Scientist: The target is Cmr5, a protein associated with type III-B CRISPR systems, from Chloroflexota. Its sequence is: MATIRQTLEQERASSAWRDIETVTNDQQQKKYGTLARKLPTMIQMNGLGTTLAFLMAKGKSKSDDGHTLIFNHLSKWVLSKIEPAGKYKDLMVLVRNVETDVYRRATTEAIEYGIWLKRYVEAKDWGSADGDDSP

The starting design is a helical minibinder of 79 residues: RRRRIRRILRAFRRLLRKADEGDRDELFIYFLRKIIKIFDDDDDDGDDDFRFFMAIIRFMWDRFIRIVRERRRRRRRRR

A model of the two together, with the target as the first chain:
Amino acid sequence: MATIRQTLEQERASSAWRDIETVTNDQQQKKYGTLARKLPTMIQMNGLGTTLAFLMAKGKSKSDDGHTLIFNHLSKWVLSKIEPAGKYKDLMVLVRNVETDVYRRATTEAIEYGIWLKRYVEAKDWGSADGDDSP
Amino acid sequence: RRRRIRRILRAFRRLLRKADEGDRDELFIYFLRKIIKIFDDDDDDGDDDFRFFMAIIRFMWDRFIRIVRERRRRRRRRR
């Protein structure tokens, strides 16, 4: 029991680190960082579906936008854990089509993963509200 | 901008109720894109604008999901 829980947390941490490493553009690191710092709370306060719709709206389908990157990172991870058979193309499709129990599990997983994304962007000092004092 | 948003949301509610399951998904995405277009140049951190935008998205999501769940229950009862 404890071994399975440790393994999942280790997988979250490893996957989140890899996601963070894909964000290489400085401006998008700032956007991504600001978003990731707020992400767990946004999901908790507004729900998973509303949060996903927000990310889609602000990302404007631009593949290199920080909002789109977070949407894709959440989608890939949560789908891999909640629907590994690959039935849904992204997390927005999943949340429209599942019963409440699956929706709740997806929400919990998205929050837990978002906490790791937040930790990593804080450690890298990305996207603070005021920006960095530039060297 | 508020008048355009109200018109979009009124049409959204009306058409969403009339639609089949397949059309309903397309209508949700269509109207979400309409709202996105109204806010599409807004990349700032203004708290009032952000809260307003989130409230609209939440309203649309709650209406959409309620109808999806109601129609699923009706189909189960008819079987």
């Amino acid at each position: 029991m404890a071994t399975i829980r440790q393994t999942l947390e280790q997988e979250r941490a490893s996957s989140a680190w890899r996601d963070i490493e894909t964000v290489t553009n400085d401006q998008q690191q700032k956007k991504y960082g600001t978003l990731a710092r707020k992400l767990p709370t946004m999901i908790q306060m507004n729900g998973l579906g509303t949060t996903l719709a927000f990310l889609m709206a602000k990302g404007k389908s631009k593949s290199d936008d920080g909002h789109t990157l977070i949407f894709n990172h959440l989608s890939k991870w949560v789908l891999s854990k909640i629907e590994p058979a690959g039935k849904y193309k992204d997390l927005m499709v999943l949340v429209r089509n599942v019963e409440t129990d699956v929706y709740r599990r997806a929400t919990t997983e998205a929050i837990e993963y978002g906490i790791w994304l937040k930790r990593y962007v804080e450690a890298k000092d990305w996207g603070s509200a005021d920006g960095d004092d530039s060297p | 901008r508020r008048r355009r948003i109200r018109r979009i949301l009124r049409a959204f509610r009306r058409l969403l109720r009339k639609a089949d399951e397949g059309d309903r998904d397309e209508l949700f995405i269509y109207f979400l894109r309409k709202i996105i277009k109204i806010f599409d140049d807004d990349d700032d951190d203004g708290d009032d604008d952000f809260r307003f935008f989130m409230a609209i998205i939440r309203f649309m999501w709650d209406r959409f999901i309620r109808i999806v769940r109601e129609r699923r229950r009706r189909r189960r009862r008819r079987r």

Where does it sit?

Colleague: Its second and third helices lie against a mostly helical site. The target offers a largely nonpolar patch around A53, F54 and A57, along with polar N46 and T50 and charged K58, K60, R96 and E99. All structures and binding effects here are computed, not measured, and may be mistaken. Each variant is compared with the baseline, the best design so far.

Scientist: What does D42→E + R58→E do? Binder D42 is in a loop with no lasting target contact, and R58, on helix 3, grazes target N46 and T50.

Colleague: Predicted binding is far weaker, and the binder has no reliable placement. Reversing the charge at 58 is the more drastic change and the likelier cause, though the two aren't separated.

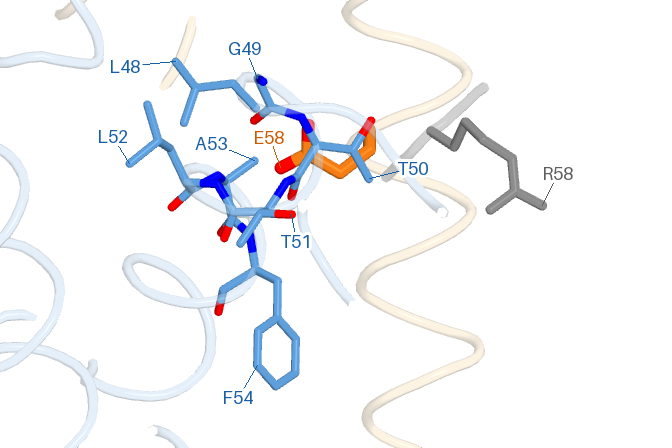
R58→E, laid onto the baseline pose near target T50 and F54, with the old side chain gray, the new one orange and target residues blue. Here and below, any dashes link polar atoms that lie close in one sampled model; a bond that most other predictions lack is treated as absent in the text.

Scientist: And F50→L + M54→Y, on helix 3? Both original residues rest on target F54, and binder M54 also meets target N46.

Colleague: The modelled interface deteriorates sharply, leaving no dependable pose. Leucine may cover the target's ring less well, or tyrosine may be too bulky to replace flexible methionine.

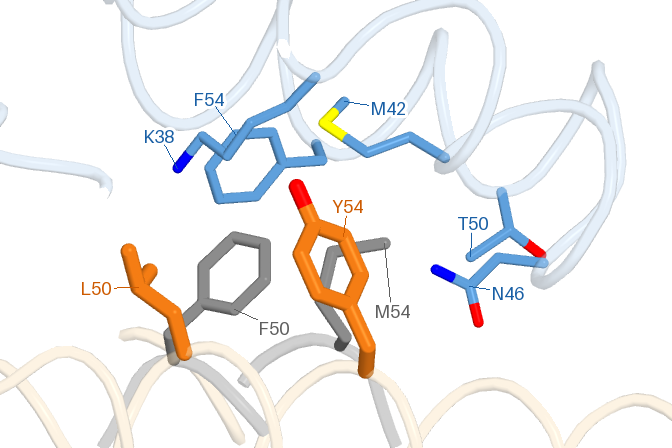
F50→L + M54→Y beside target M42, N46 and F54.

Scientist: Binder F53 lies against target F54, A57 and K58, and binder I57 against target T50 and A53. What about F53→I + I57→Q?

Colleague: That is predicted to be very damaging, and the binder's position becomes uncertain. Removing an aromatic ring and introducing a polar amide could each spoil the match to this nonpolar patch.

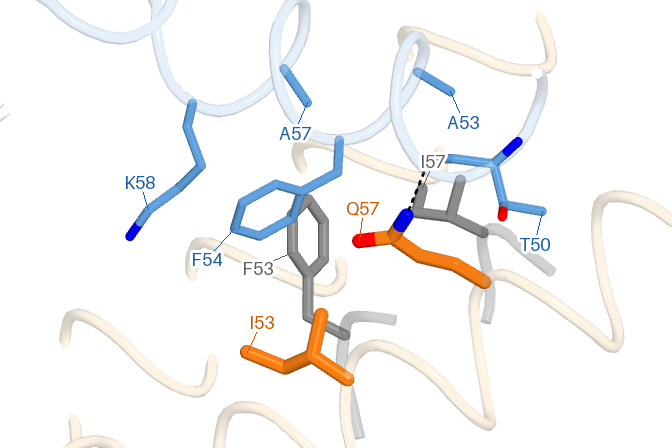
F53→I + I57→Q with target T50, A53, F54 and A57.

Scientist: Suppose it's F53→N + R58→F, replacing that same ring and the arginine near target N46 and T50?

Colleague: It is predicted to impair binding severely. No clear arrangement emerges. Small, polar asparagine probably can't cover target F54, and a ring at 58 apparently doesn't compensate.

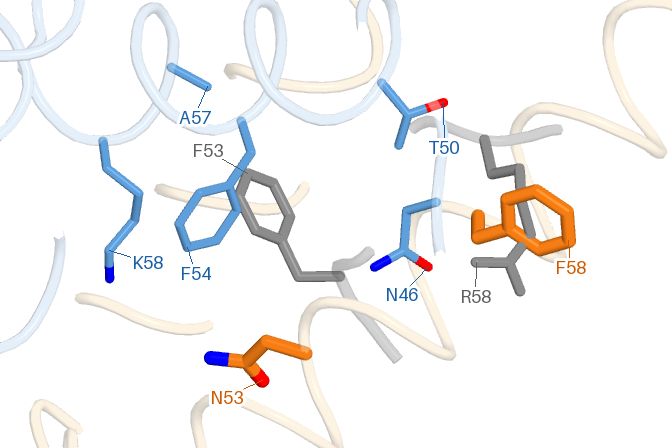
F53→N + R58→F near target N46, T50 and F54.

Scientist: How about D43→S + F64→V? The loop residue D43 has no regular partner, while F64, on helix 3, leans on target R96.

Colleague: Predicted binding is much weaker, with no trustworthy pose. I suspect position 64, since a flat ring can lie along an arginine where short valine may not reach.

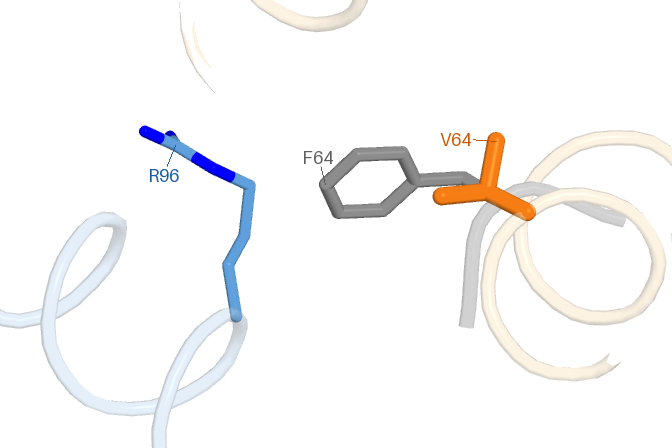
F64→V beside target R96.

Scientist: Take I57→M + R76→M. The isoleucine sits on target T50 and A53, and the arginine forms a salt bridge with target E99.

Colleague: The modelled interface deteriorates greatly and is too uncertain to show new contacts. Methionine keeps position 57 nonpolar, so either isoleucine's branched shape or the charge pair may matter.

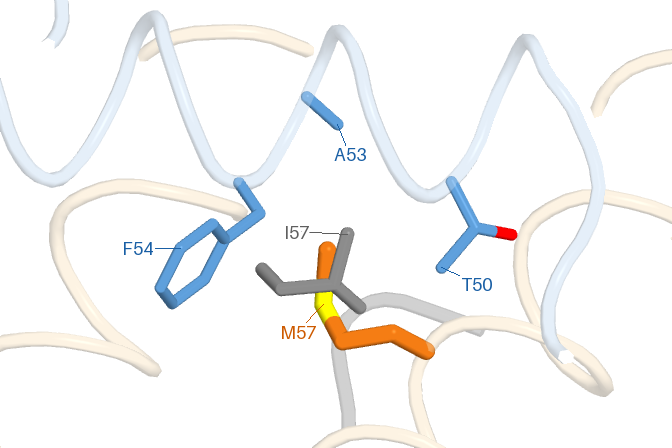
I57→M against target T50, A53 and F54.

Scientist: Binder L32, on helix 2, shares target A53 with binder I57. What happens with L32→F + I57→Y?

Colleague: The pair is predicted to be highly damaging, without a convincing docked position. Two large rings plausibly crowd a place where the helices approach closely. The starting design is still the baseline.

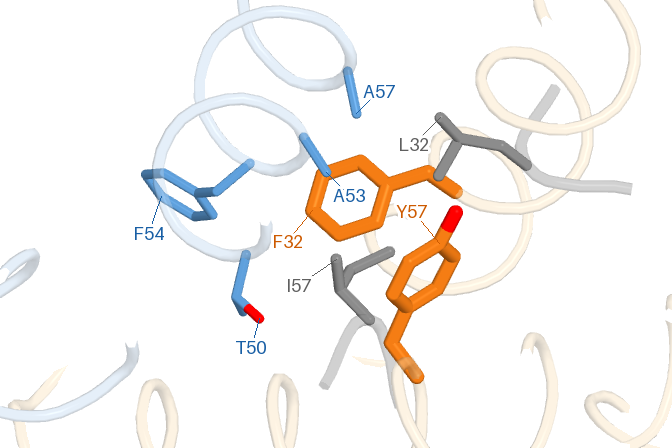
L32→F + I57→Y around target T50, A53 and A57.

Scientist: What of D25→E + I36→V, on helix 2? D25 touches target R96, and I36 touches target A57.

Colleague: The modelled interface improves greatly, and both changes enter the baseline. E25 adds a salt bridge to target R96, and V36 meets target A57 and K58. Binder I29 now reaches target M56, while binder R33 rests on target K60 and hydrogen-bonds to target S61. Glutamate's longer reach may help, or the smaller valine may let the helix settle closer. Neither can take the credit alone.

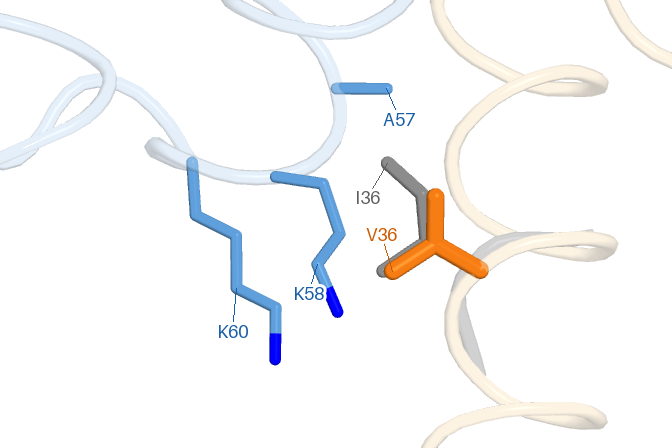
I36→V near target A57, K58 and K60, with the earlier binder laid onto the variant's pose.

Scientist: Then what about I29→Q + R33→F, at the positions touching target M56, K60 and S61?

Colleague: They are predicted to be tolerated, with about the same result, so the baseline stays. Q29 still touches target M56. F33 lies on target A57 and K60 without the hydrogen bond, and binder M54 loses contact with target M42. New packing may offset those losses.

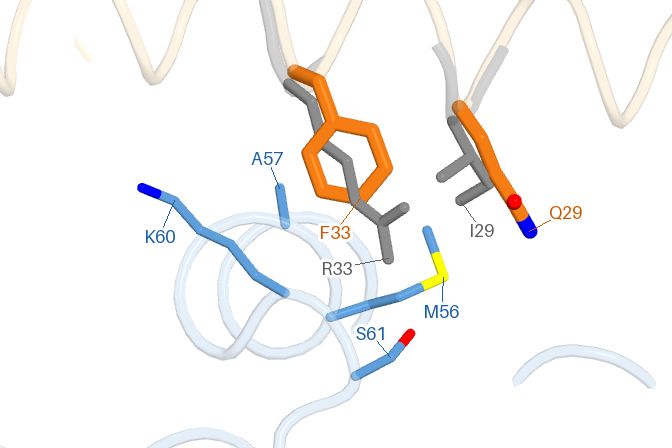
I29→Q + R33→F with target M56, A57, K60 and S61.

Scientist: In this baseline, binder R58 hydrogen-bonds to the backbone of target M45, and I65, further along helix 3, contacts target R96. How does R58→D + I65→F fare?

Colleague: Predicted binding is weaker. D58 touches and hydrogen-bonds to target T50, F65 stays on target R96, and binder R72 gains contact with target N97. Those contacts don't explain the decline, though the reversed charge at 58 could contribute.

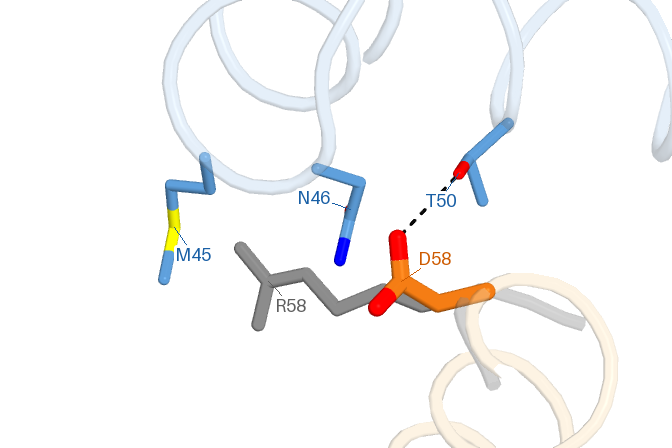
R58→D beside target M45, N46 and T50.

Scientist: And L32→A + R72→V? L32 sits on target A53. R72, on helix 3, hydrogen-bonds to the backbone of target R96 and pairs with target E99.

Colleague: This variant is predicted to impair binding. A32 only brushes target A57, and V72 has no persistent contact. Both side chains seem too short to reach the old partners, and valine can't supply arginine's polar interactions.

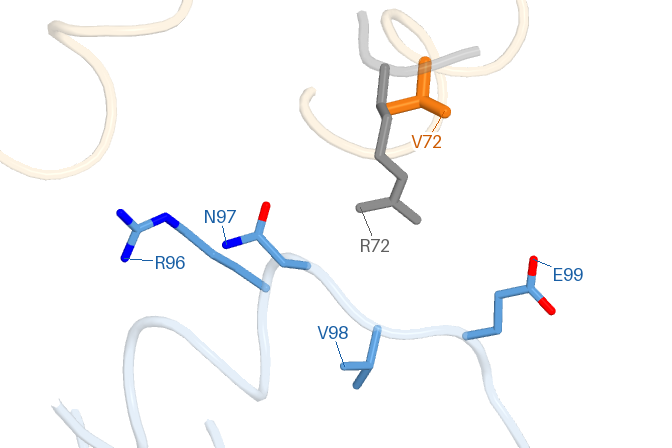
R72→V near target R96, N97 and E99.

Scientist: What does E25→L + I29→M do? E25 holds the salt bridge to target R96, and I29 rests on target M56.

Colleague: It is predicted to be advantageous, and both changes carry forward. L25 lies against target R96 without a salt bridge, and M29 spans target M56 and A57. Binder R72 picks up target N97, although binder R33 loses target K60 and S61, and binder V36 draws back from target A57. Leucine may suit arginine's hydrocarbon stem, and methionine may cover the nonpolar patch better, but their effects aren't separable.

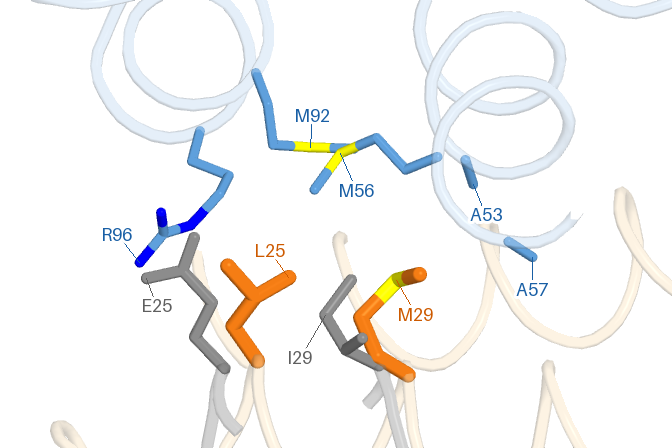
E25→L + I29→M with target M56, A57 and R96.

Scientist: Consider W61→F + R72→Q. The tryptophan, on helix 3, covers target G49, T50, M92 and V95. R72 bonds to the backbone of target R96 and touches target N97.

Colleague: The modelled interface deteriorates. F61 keeps the other partners but misses target V95, while Q72 keeps the hydrogen bond but loses target N97. The smaller side chains probably leave some surface uncovered, and the lost charge may also count.

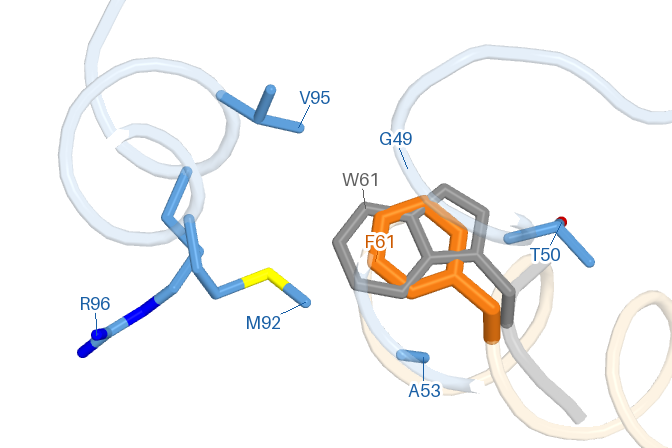
W61→F among target G49, T50, M92 and V95.

Scientist: What about L32→K + V36→E? L32 now contacts target A53 and A57, and V36 just skims target A57 and K58.

Colleague: Predicted binding is far weaker. The binder adopts a different pose, in which neither new residue stays in touch with the target. Burying charges against alanines is costly, which could explain the shift.

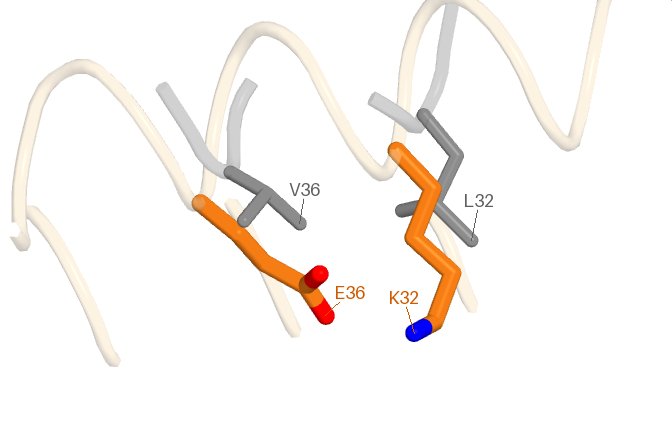
L32→K + V36→E, with the baseline binder laid onto the variant's pose.

Scientist: Binder R58 hydrogen-bonds to target N46 in the present baseline, and F64 still leans on target R96. How does R58→N + F64→K turn out?

Colleague: It is predicted to be severely damaging. N58 bonds to target T50 instead, K64 finds no stable partner, and binder F50 loses target P135. Lysine is probably repelled by target R96, though removing the charge at 58 may contribute too.

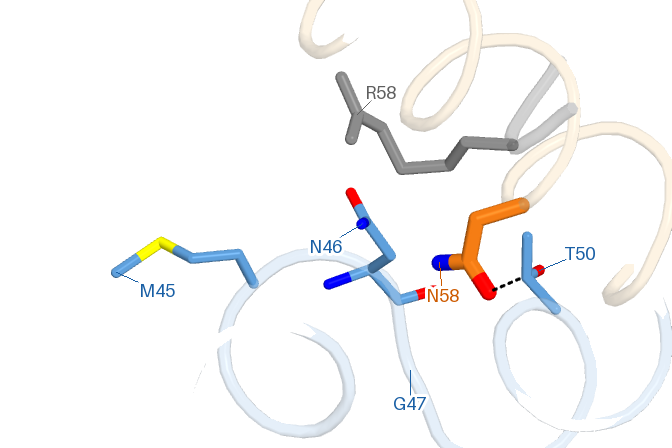
R58→N near target M45, N46 and T50.

Scientist: And G22→E + R58→K? G22, on helix 2, has no consistent target contact, and R58 has that bond to target N46.

Colleague: Predicted binding is essentially unchanged, so neither change is kept. E22 doesn't engage the target, and K58 only grazes target N46 and T50. The hydrogen bond therefore looks dispensable. Positive charge or a long, flexible side chain may matter more, although every replacement at 58 comes with a second change.

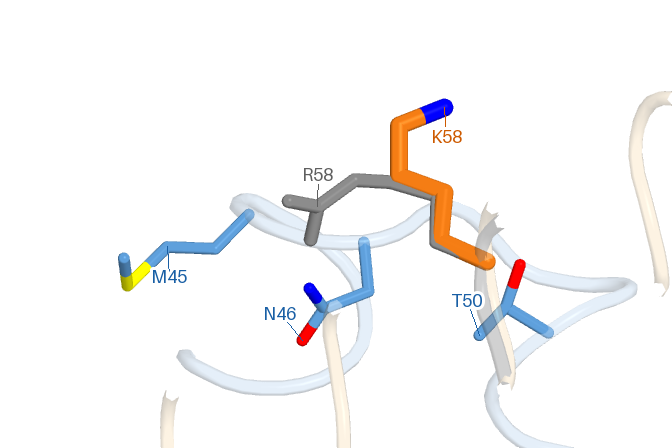
R58→K beside target M45, N46 and T50.

Scientist: Which design is best overall?

Colleague: The one carrying D25→L + I29→M + I36→V, with position 25 reached by way of glutamate. Its predicted binding is far stronger than the starting design's, and its interface is modelled with confidence. Its sequence is: RRRRIRRILRAFRRLLRKADEGDRLELFMYFLRKIVKIFDDDDDDGDDDFRFFMAIIRFMWDRFIRIVRERRRRRRRRR

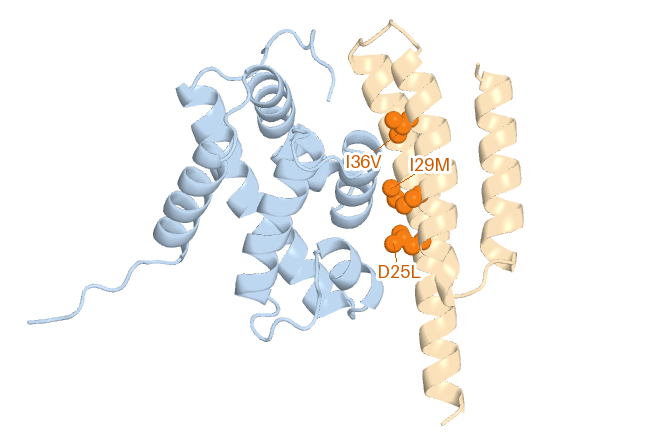
The whole final complex, with the target pale blue, the binder pale orange and side chains that differ from the start as orange spheres.

Scientist: So what does this target want from a binder?

Colleague: The predictions favor a closely fitted nonpolar face. On helix 3, binder F50, F53, M54 and branched I57 gather around target F54, while the large ring of W61 reaches target M92 and V95. On helix 2, they favor medium-sized L32 over target A53 and A57, flexible M29 over target M56, and small V36 nearby. Target R96 is best served in these models by nonpolar L25 and I65 and aromatic F64. Around that core, they favor a long, positive side chain at binder 58, arginine at 72 for the target backbone, and arginine at 76 opposite target E99.

Since the changes come in pairs, advice on any single position is an inference. Still, the predictions argue against shrinking the aromatic residues, putting large rings at 32 and 57, trimming 32 to alanine, or making 58 acidic. They also favor keeping polar or charged side chains away from binder positions 32, 36, 53, 57 and 64.